The target is the ribosomal protein/NADH dehydrogenase domain-containing protein from Dictyosteliales.

Target sequence: MSMKRFYDILGLKKPQNFRQLLKAYCHEKVYLYDAKQITFCTSKTGQGNTGSRIFKYQYLEPFQFWNKEVSFKTIKLNNGNPYVEVETLSGEIHKIDTKNINATEILNKVLQVSKGKKISVNIPDV

Starting minibinder sequence: GPTEAAIAQLRKIIRVTRRIIRDFRRELAASSDPKERAEIRRHIRNLTRMLRYAQANLKVDEKLAS

This is the structural model for those sequences.
């Protein structure tokens, strides 16, 4: 039996999902308690976009894994201003300008508006 | 909430992963090809690691939900 069959049974994609499962299990476990929908808008070109792209790379798949009830949308601009938008359960919209801020600060702002928490998990031997 | 949904998902992952490990152990016992045996052992090691991670996360989430 191949590992592809294992991923198919669990609804996972093989190479990306191994890396993202480790991130989710050990590093990027986050519960977004007050989020209904999150939109990741990144830009291909322009200054100040690196933090936005790193944030999406680090957190989109772990967010999806731990927050199955949250809707996630992605937008890619050729040249524009990146943002993260959070719609709360009550319908409030929080648009976070992500230009020139790093991935850690973006996470902190998302946690604030979503009433989210980062969860620490201790994995013995690893 | 998200904690209860995660608990349900983790329990399914644990159950399925244990079943797949059992199936791989059966395949290993039936195989005499060294290359095939090495590949099966590698899969069992990876699945056992994933099982340990899922169990650790379940324990955390059960505590959070209590």

Every structure and outcome here is a computer prediction, and none has been measured in an experiment.

## Candidate 1: P2→Y/I20→M/D61→Y

With P2→Y/I20→M/D61→Y in the binder, computed binding goes down sharply. In the starting design, P2 and I20 of the first helix touch target Y31 and Y33 and target M1, F6 and I9, respectively. D61, in the second helix, forms a salt bridge with target K29 and a hydrogen bond with target Y31. Tyrosine cannot keep that salt bridge, but the candidate has no reliable predicted pose, and the effects of its substitutions cannot be separated.

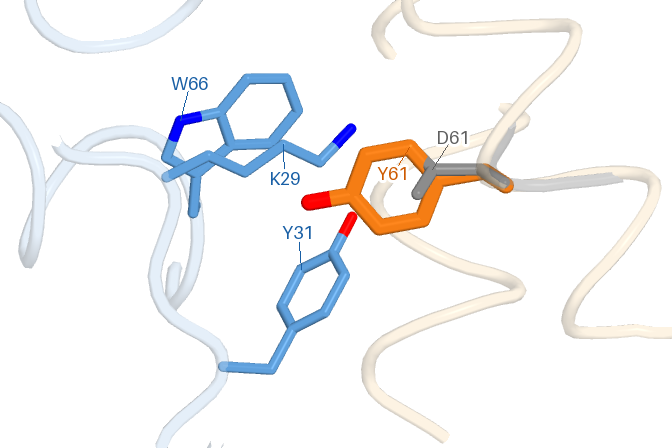
D61→Y laid onto the earlier pose, with the old side chain gray, the new one orange, and target K29, Y31 and W66 blue. Only one of the repeated predictions is pictured each time, with dashes for its possible hydrogen bonds; some don't hold up in repeat predictions, and the text doesn't count them.

## Candidate 2: N57→K

N57→K scores far below the starting design. The asparagine, in the second helix, hydrogen-bonds to target K29 and the backbone of target Y25, while resting against target Y25, W66 and V121. The lysine variant cannot be placed with confidence. A plausible inference is that a long, positive side chain is unwelcome among nonpolar groups and beside another lysine.

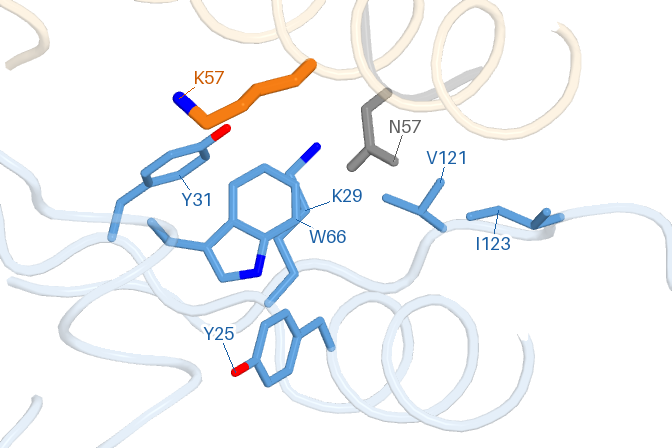
N57→K among target Y25, K29, Y31, W66, V121 and I123.

## Candidate 3: D61→R

The predicted effect of D61→R is strongly negative, and again no dependable pose emerges. The substitution reverses the charge that pairs with target K29 and removes the carboxylate that hydrogen-bonds to target Y31. Because nothing else changes, the loss belongs to position 61, probably through repulsion, added bulk or both.

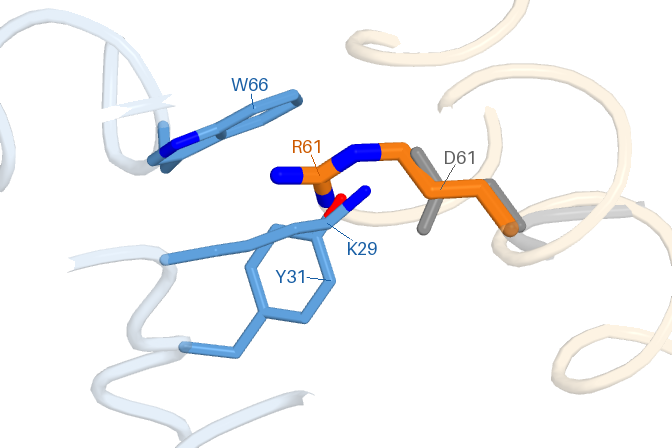
D61→R laid onto the earlier pose beside target K29, Y31 and W66.

## Candidate 4: F24→W/D61→T

The F24→W/D61→T candidate is predicted to bind much more weakly than the starting design, and its placement is uncertain. Tryptophan enlarges a first-helix side chain that lies against target M1, while threonine removes the charge facing target K29. The lost salt bridge would fit the earlier results at position 61, although the tryptophan may also contribute.

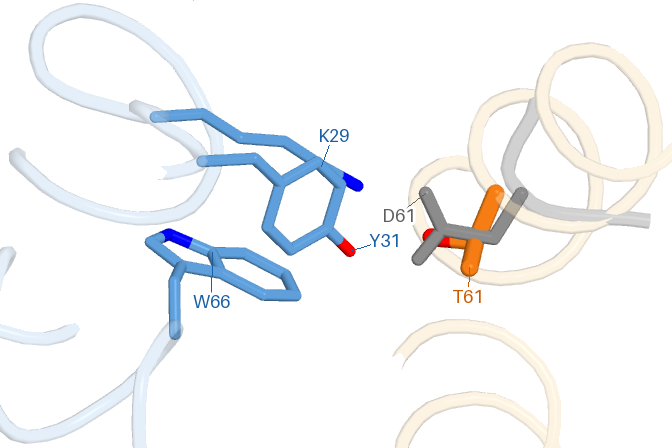
D61→T superimposed on the earlier pose, with target K29, Y31 and W66.

## Candidate 5: N57→F

With N57→F, computed binding goes down, and the starting design is still the best design so far. The ring meets target C26, K29, I119 and V121 but gives up the asparagine's hydrogen bonds and its contact with target W66. Nearby, binder V60 and L64 lose hold of target V121 and I119, suggesting that a bulky, rigid ring disturbs this end of the helix. Distant gains, including a salt bridge from binder D23 to target R5, do not compensate.

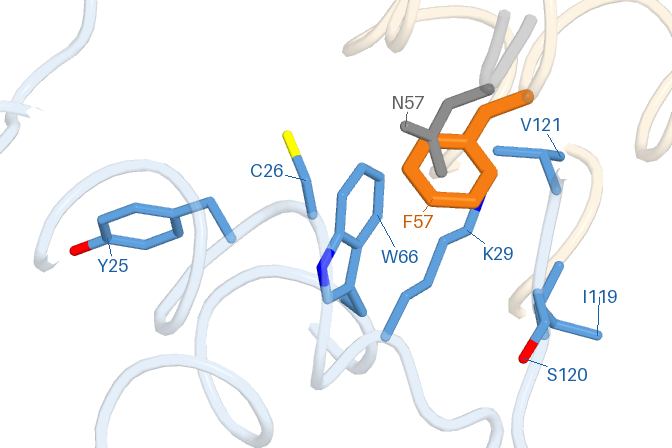
N57→F with target Y25, C26, K29, W66, I119, S120 and V121.

## Candidate 6: R49→L

R49→L scores above the starting design and is carried forward. The arginine, in the second helix, has no stable partner on the target, whereas leucine settles against target F18, L22 and V126. Binder N46 also gains contact with target F18. The likely benefit is that a branched hydrocarbon covers a nonpolar patch poorly suited to a flexible, charged side chain.

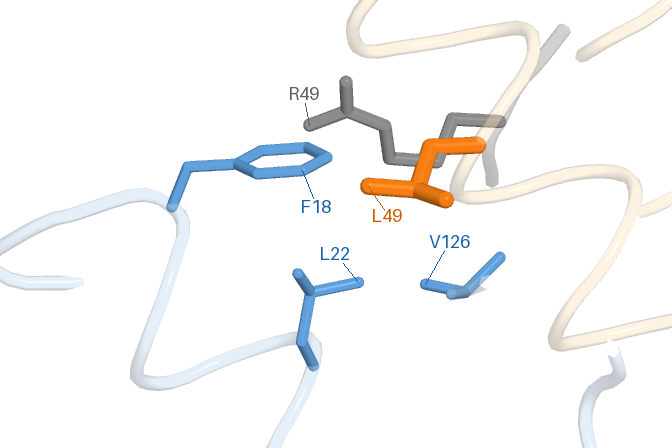
R49→L beside target F18, L22 and V126.

## Candidate 7: E27→H

E27→H leaves computed binding about level with the best design so far and is not kept. The glutamate, in the first helix, touches target M1, while the histidine makes no lasting contact. Binder K12 also stops packing against target L10. Neither contact appears to contribute much in this setting.

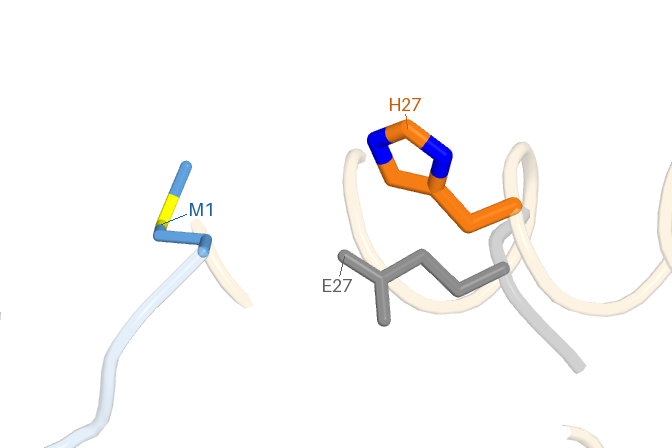
E27→H near target M1.

## Candidate 8: A6→G/I20→F/M50→F

The predicted effect of A6→G/I20→F/M50→F is positive, and all three substitutions join L49 in the best design so far. Binder I20 touches only target F6 in the preceding design, but F20 spreads across target M1, R5, F6 and I9. Binder F50 retains the methionine's contacts with target F6, F18 and L21, though not Y25. Glycine gives up the alanine's packing against target Y31 and W66.

Aromatic rings from both helices now meet target F6, which may bury this nonpolar region more completely. No single substitution can be credited, however, since they arrive together.

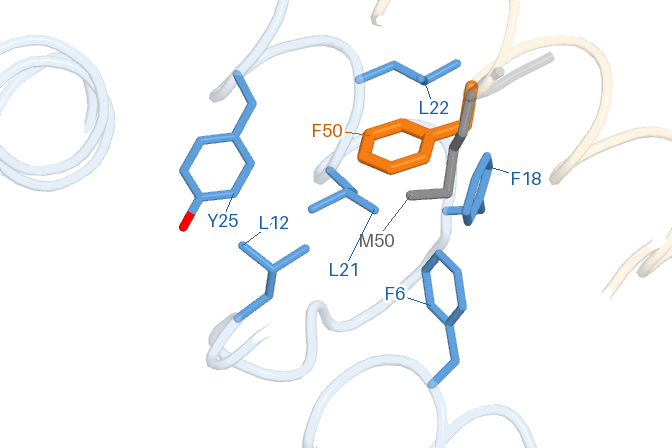
M50→F among target F6, L12, F18, L21, L22 and Y25.

## Candidate 9: L10→A/I13→T/L64→V

Computed binding goes down steeply with L10→A/I13→T/L64→V, and the candidate is set aside. In the first helix, alanine no longer reaches target W66, and threonine keeps the isoleucine's contact with target L10 but loses target F65. Near the end of the second helix, valine falls short of target Y31 and I119. Each substitution removes hydrocarbon from the interface, so lost nonpolar packing is a reasonable explanation for their combined cost.

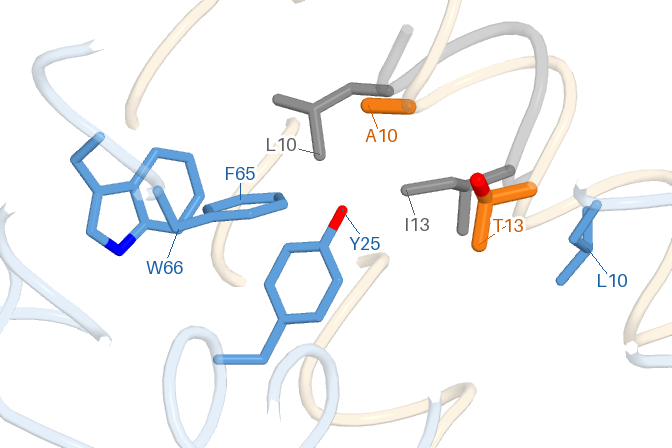
Binder I13→T and L10→A with target L10, Y25, F65 and W66.

## Candidate 10: N57→D

N57→D scores about the same as the best design so far and is not adopted. Aspartate, close to asparagine in size, forms a salt bridge and a backbone hydrogen bond with target K29. It stays against target W66 but leaves target V121, and other contacts lapse, including that of binder I13 with target F65. The new charge pair may be offset by these losses or by the cost of stripping water from a carboxylate.

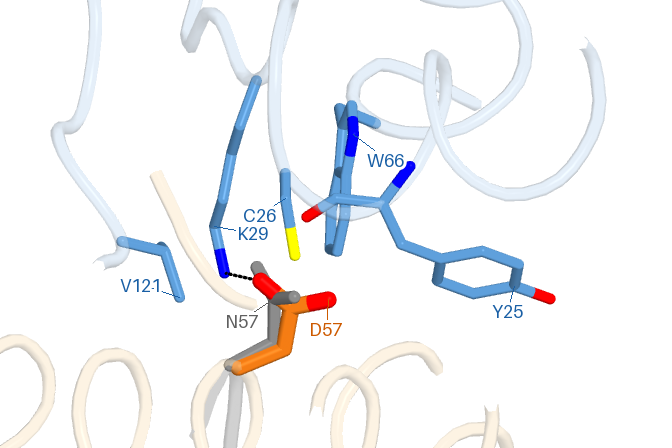
N57→D with target Y25, C26, K29, W66 and V121.

## Candidate 11: F20→L/L49→N

The F20→L/L49→N candidate is predicted to bind more weakly, so F20 and L49 stay. Leucine at position 20 reaches target M1 and F6 but, unlike the ring, misses R5 and I9. Polar asparagine at position 49 loses the contact with target L22. Both substitutions uncover target surface, and either could account for the decline.

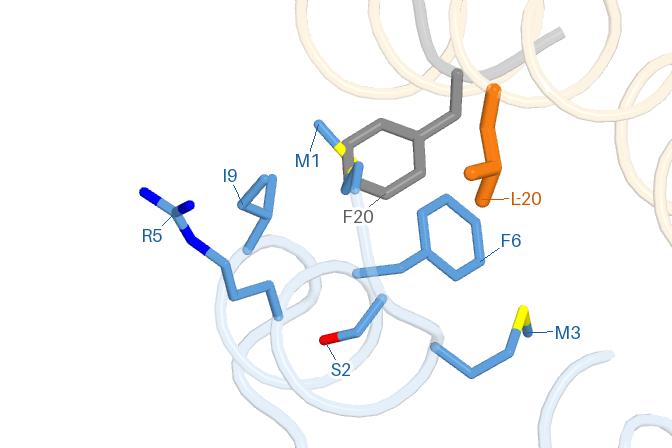
F20→L beside target M1, S2, M3, R5, F6 and I9.

## Candidate 12: K12→F/L47→V/L64→H

K12→F/L47→V/L64→H scores far below the best design so far. Binder K12 hydrogen-bonds to the backbone of target I9 and leans on target L10, whereas phenylalanine only grazes them. Histidine at position 64 loses the leucine's packing with target Y31 and I119. Valine at position 47 still touches target M3 and F6, so the contacts point toward positions 12 and 64, without ruling out a cost from the shorter valine.

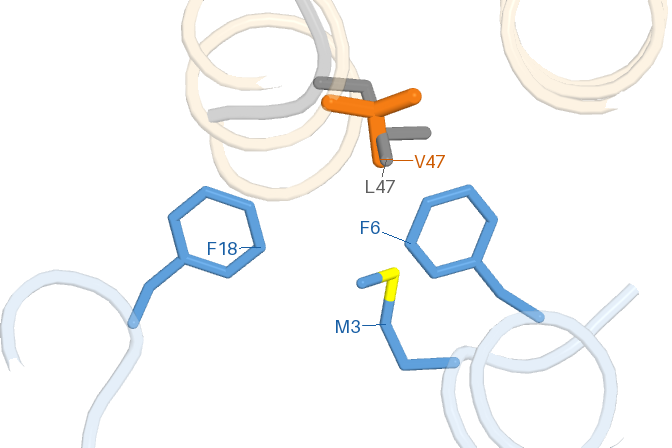
L47→V with target M3, F6 and F18.

## Candidate 13: P2→L/D23→A/D61→A

For P2→L/D23→A/D61→A, the predicted effect is large and negative, with no trustworthy pose to inspect. In the best design so far, P2 rests on target Y31, D23 touches target M1, and D61 links target K29 and Y31. Tyrosine, arginine, threonine and now alanine at position 61 all accompany the same collapse. This implicates the missing aspartate, although only arginine is tested alone.

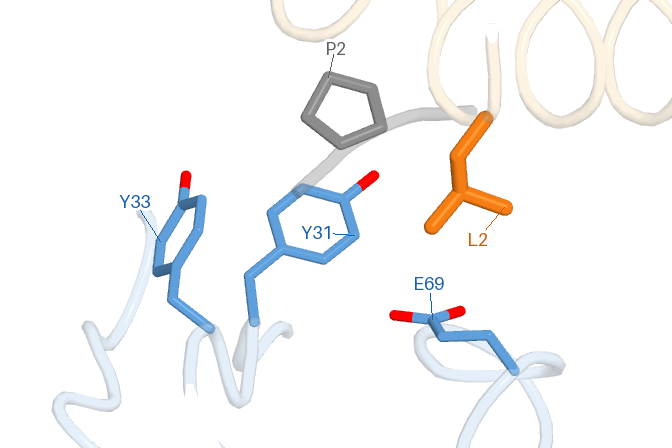
P2→L laid onto the earlier pose near target Y31, Y33 and E69.

## Candidate 14: G1→F

With G1→F, computed binding goes down, and glycine is retained. At the binder's amino terminus, just before the first helix, glycine only brushes target Y31, Y33 and E69. Phenylalanine lies against target Y33, and binder R52 gains target I123, but binder V60 and L64 lose target V121 and I119. The added ring may shift how the binder sits, so that a local gain costs packing elsewhere.

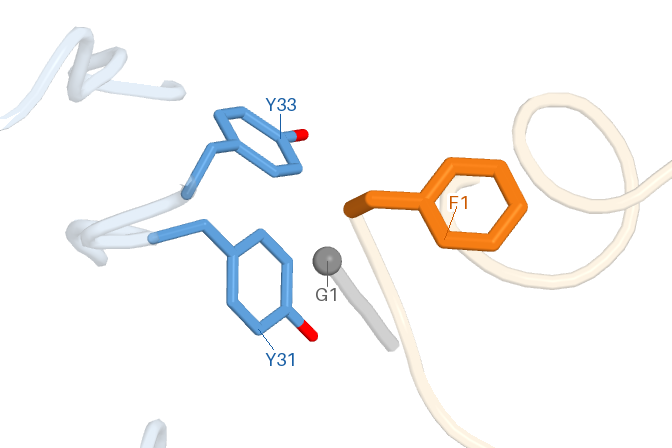
G1→F beside target Y31 and Y33.

## Candidate 15: P2→A/F20→L

The P2→A/F20→L candidate is predicted to bind far more weakly than the best design so far. Alanine keeps the proline's contact with target Y31 and adds target Y33. Leucine again misses target R5 and I9, and binder T17 and F24 again lose target F6 and M1. The repetition supports a preference for phenylalanine at position 20, but the contacts do not explain why this drop exceeds that of candidate 11.

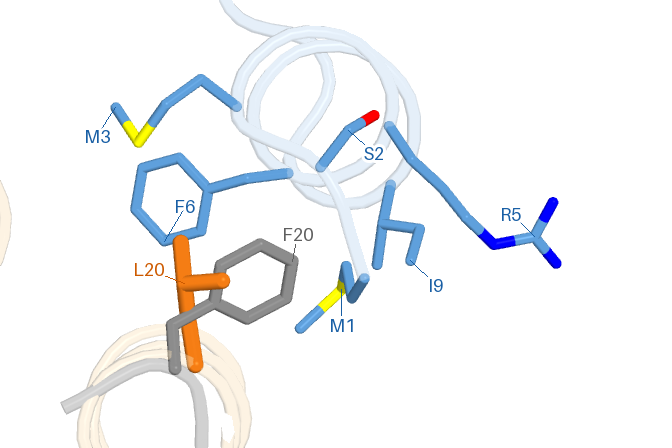
F20→L with target M1, S2, M3, R5, F6 and I9.

## Candidate 16: R19→S/N57→D

The predicted effect of R19→S/N57→D is roughly neutral, and neither substitution is kept. R19, in the first helix, only skims target I9, so serine has little contact to lose. Aspartate again forms a salt bridge with target K29 while letting go of target V121. As in candidate 10, the added charge pair brings no net predicted gain.

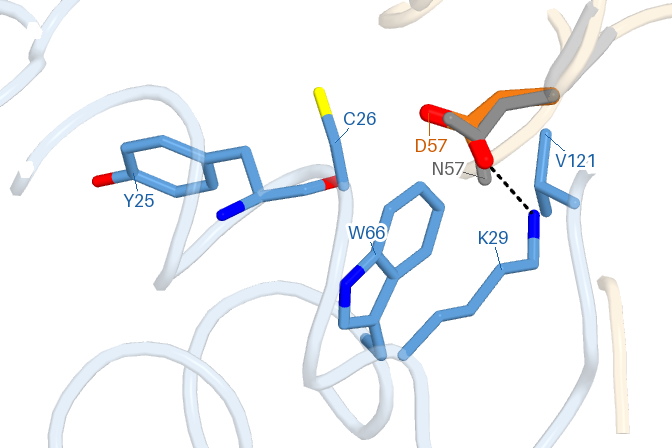
N57→D among target Y25, C26, K29, W66 and V121.

## Candidate 17: I13→M/N57→L

Computed binding goes up with I13→M/N57→L, which becomes the best design so far. Methionine preserves the isoleucine's contacts with target L10 and F65 and extends to target W66. Leucine gives up the hydrogen bond to target K29, but keeps target W66 and V121 and adds packing against target C26 and K29. Binder T3 also gains a hydrogen bond to target Y33.

Closer nonpolar packing around target W66 plausibly outweighs the lost bond. Leucine may fit where the larger phenylalanine does not, although its contribution cannot be separated from that of methionine.

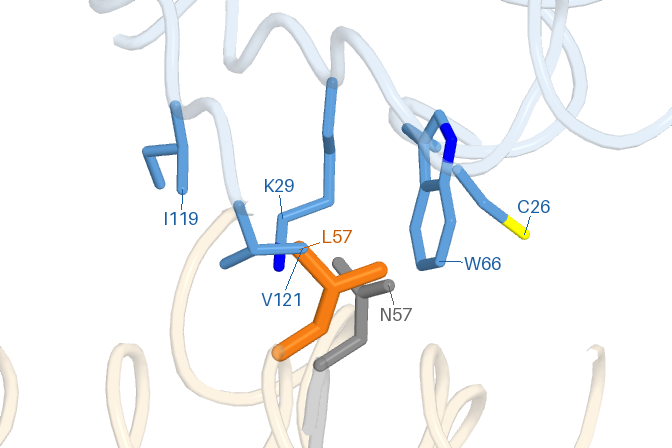
N57→L with target C26, K29, W66, I119 and V121.

## Candidate 18: T17→W

T17→W scores far below the best design so far. The threonine, in the first helix, makes only glancing contact with target F6, and the tryptophan variant yields no reliable arrangement of the complex. Position 17 lies between binder M13 and F20 on the face turned toward the target, where a large indole probably cannot fit. Light contact need not mean spare room.

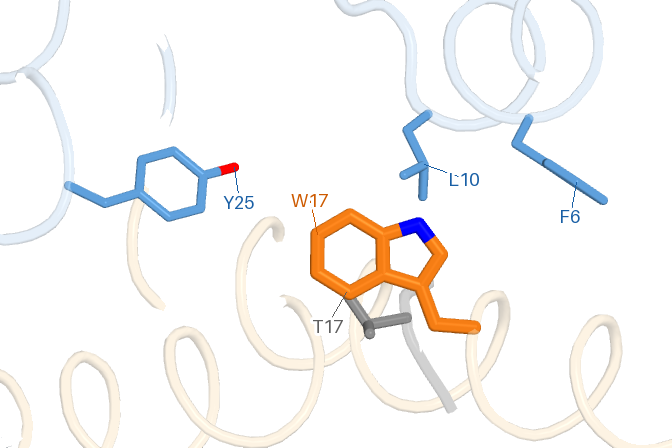
T17→W near target F6, L10 and Y25.

## Candidate 19: A5→N/A56→K

With A5→N/A56→K, computed binding is essentially unchanged, and both alanines are retained. Asparagine turns a faint contact with target E69 into a hydrogen bond. Lysine, in the second helix, keeps target V121, reaches target I123 and hydrogen-bonds to the backbone of target N122. Such bonds may add little because they replace bonds to water and restrain flexible side chains.

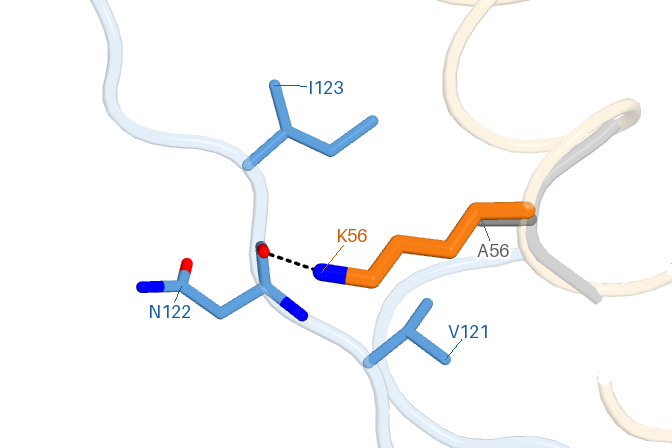
A56→K beside target V121, N122 and I123.

## The final design

Candidate 17 is the best overall. It carries A6→G/I13→M/I20→F/R49→L/M50→F/N57→L and is predicted to bind much more tightly than the starting design, with a confidently modelled interface.

Final sequence: GPTEAGIAQLRKMIRVTRRFIRDFRRELAASSDPKERAEIRRHIRNLTLFLRYAQALLKVDEKLAS

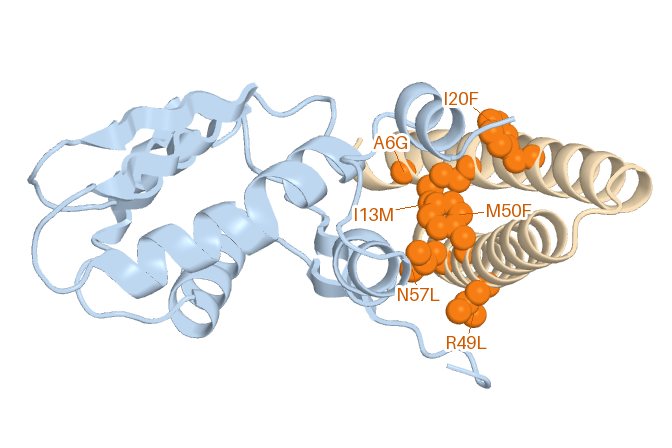
The whole final complex, with the target pale blue, the binder pale orange, and side chains that differ from the start as orange spheres.

## What the target wants from a binder

The predictions favor a broad nonpolar face shared between two helices. Binder F20 and F50, supported by V16 and L47, gather around target F6, while binder L49 and Y53 cover target L22 and V126. Binder L10, M13 and L57 meet at target W66. Leucine at position 49 is the only gain isolated by a single substitution; the aromatic residues at 20 and 50 and the aliphatic ones at 13 and 57 are supported as parts of combinations. Position 57 also accepts the compact asparagine or aspartate.

Among polar contacts, the predictions most clearly favor aspartate at binder position 61, paired with target K29 and Y31. Binder K12 and L64 also seem worth preserving, though that evidence comes from combined substitutions.

The predictions disfavor positive charge at positions 57 and 61 beside target K29, bulky rings at positions 1, 17 and 57, and combinations that shrink the nonpolar side chains at 10, 13, 20 or 64. Extra hydrogen bonds or salt bridges do not reliably raise computed binding. The favored binder keeps its aspartate anchor and covers the target's nonpolar patches with side chains sized to fit them.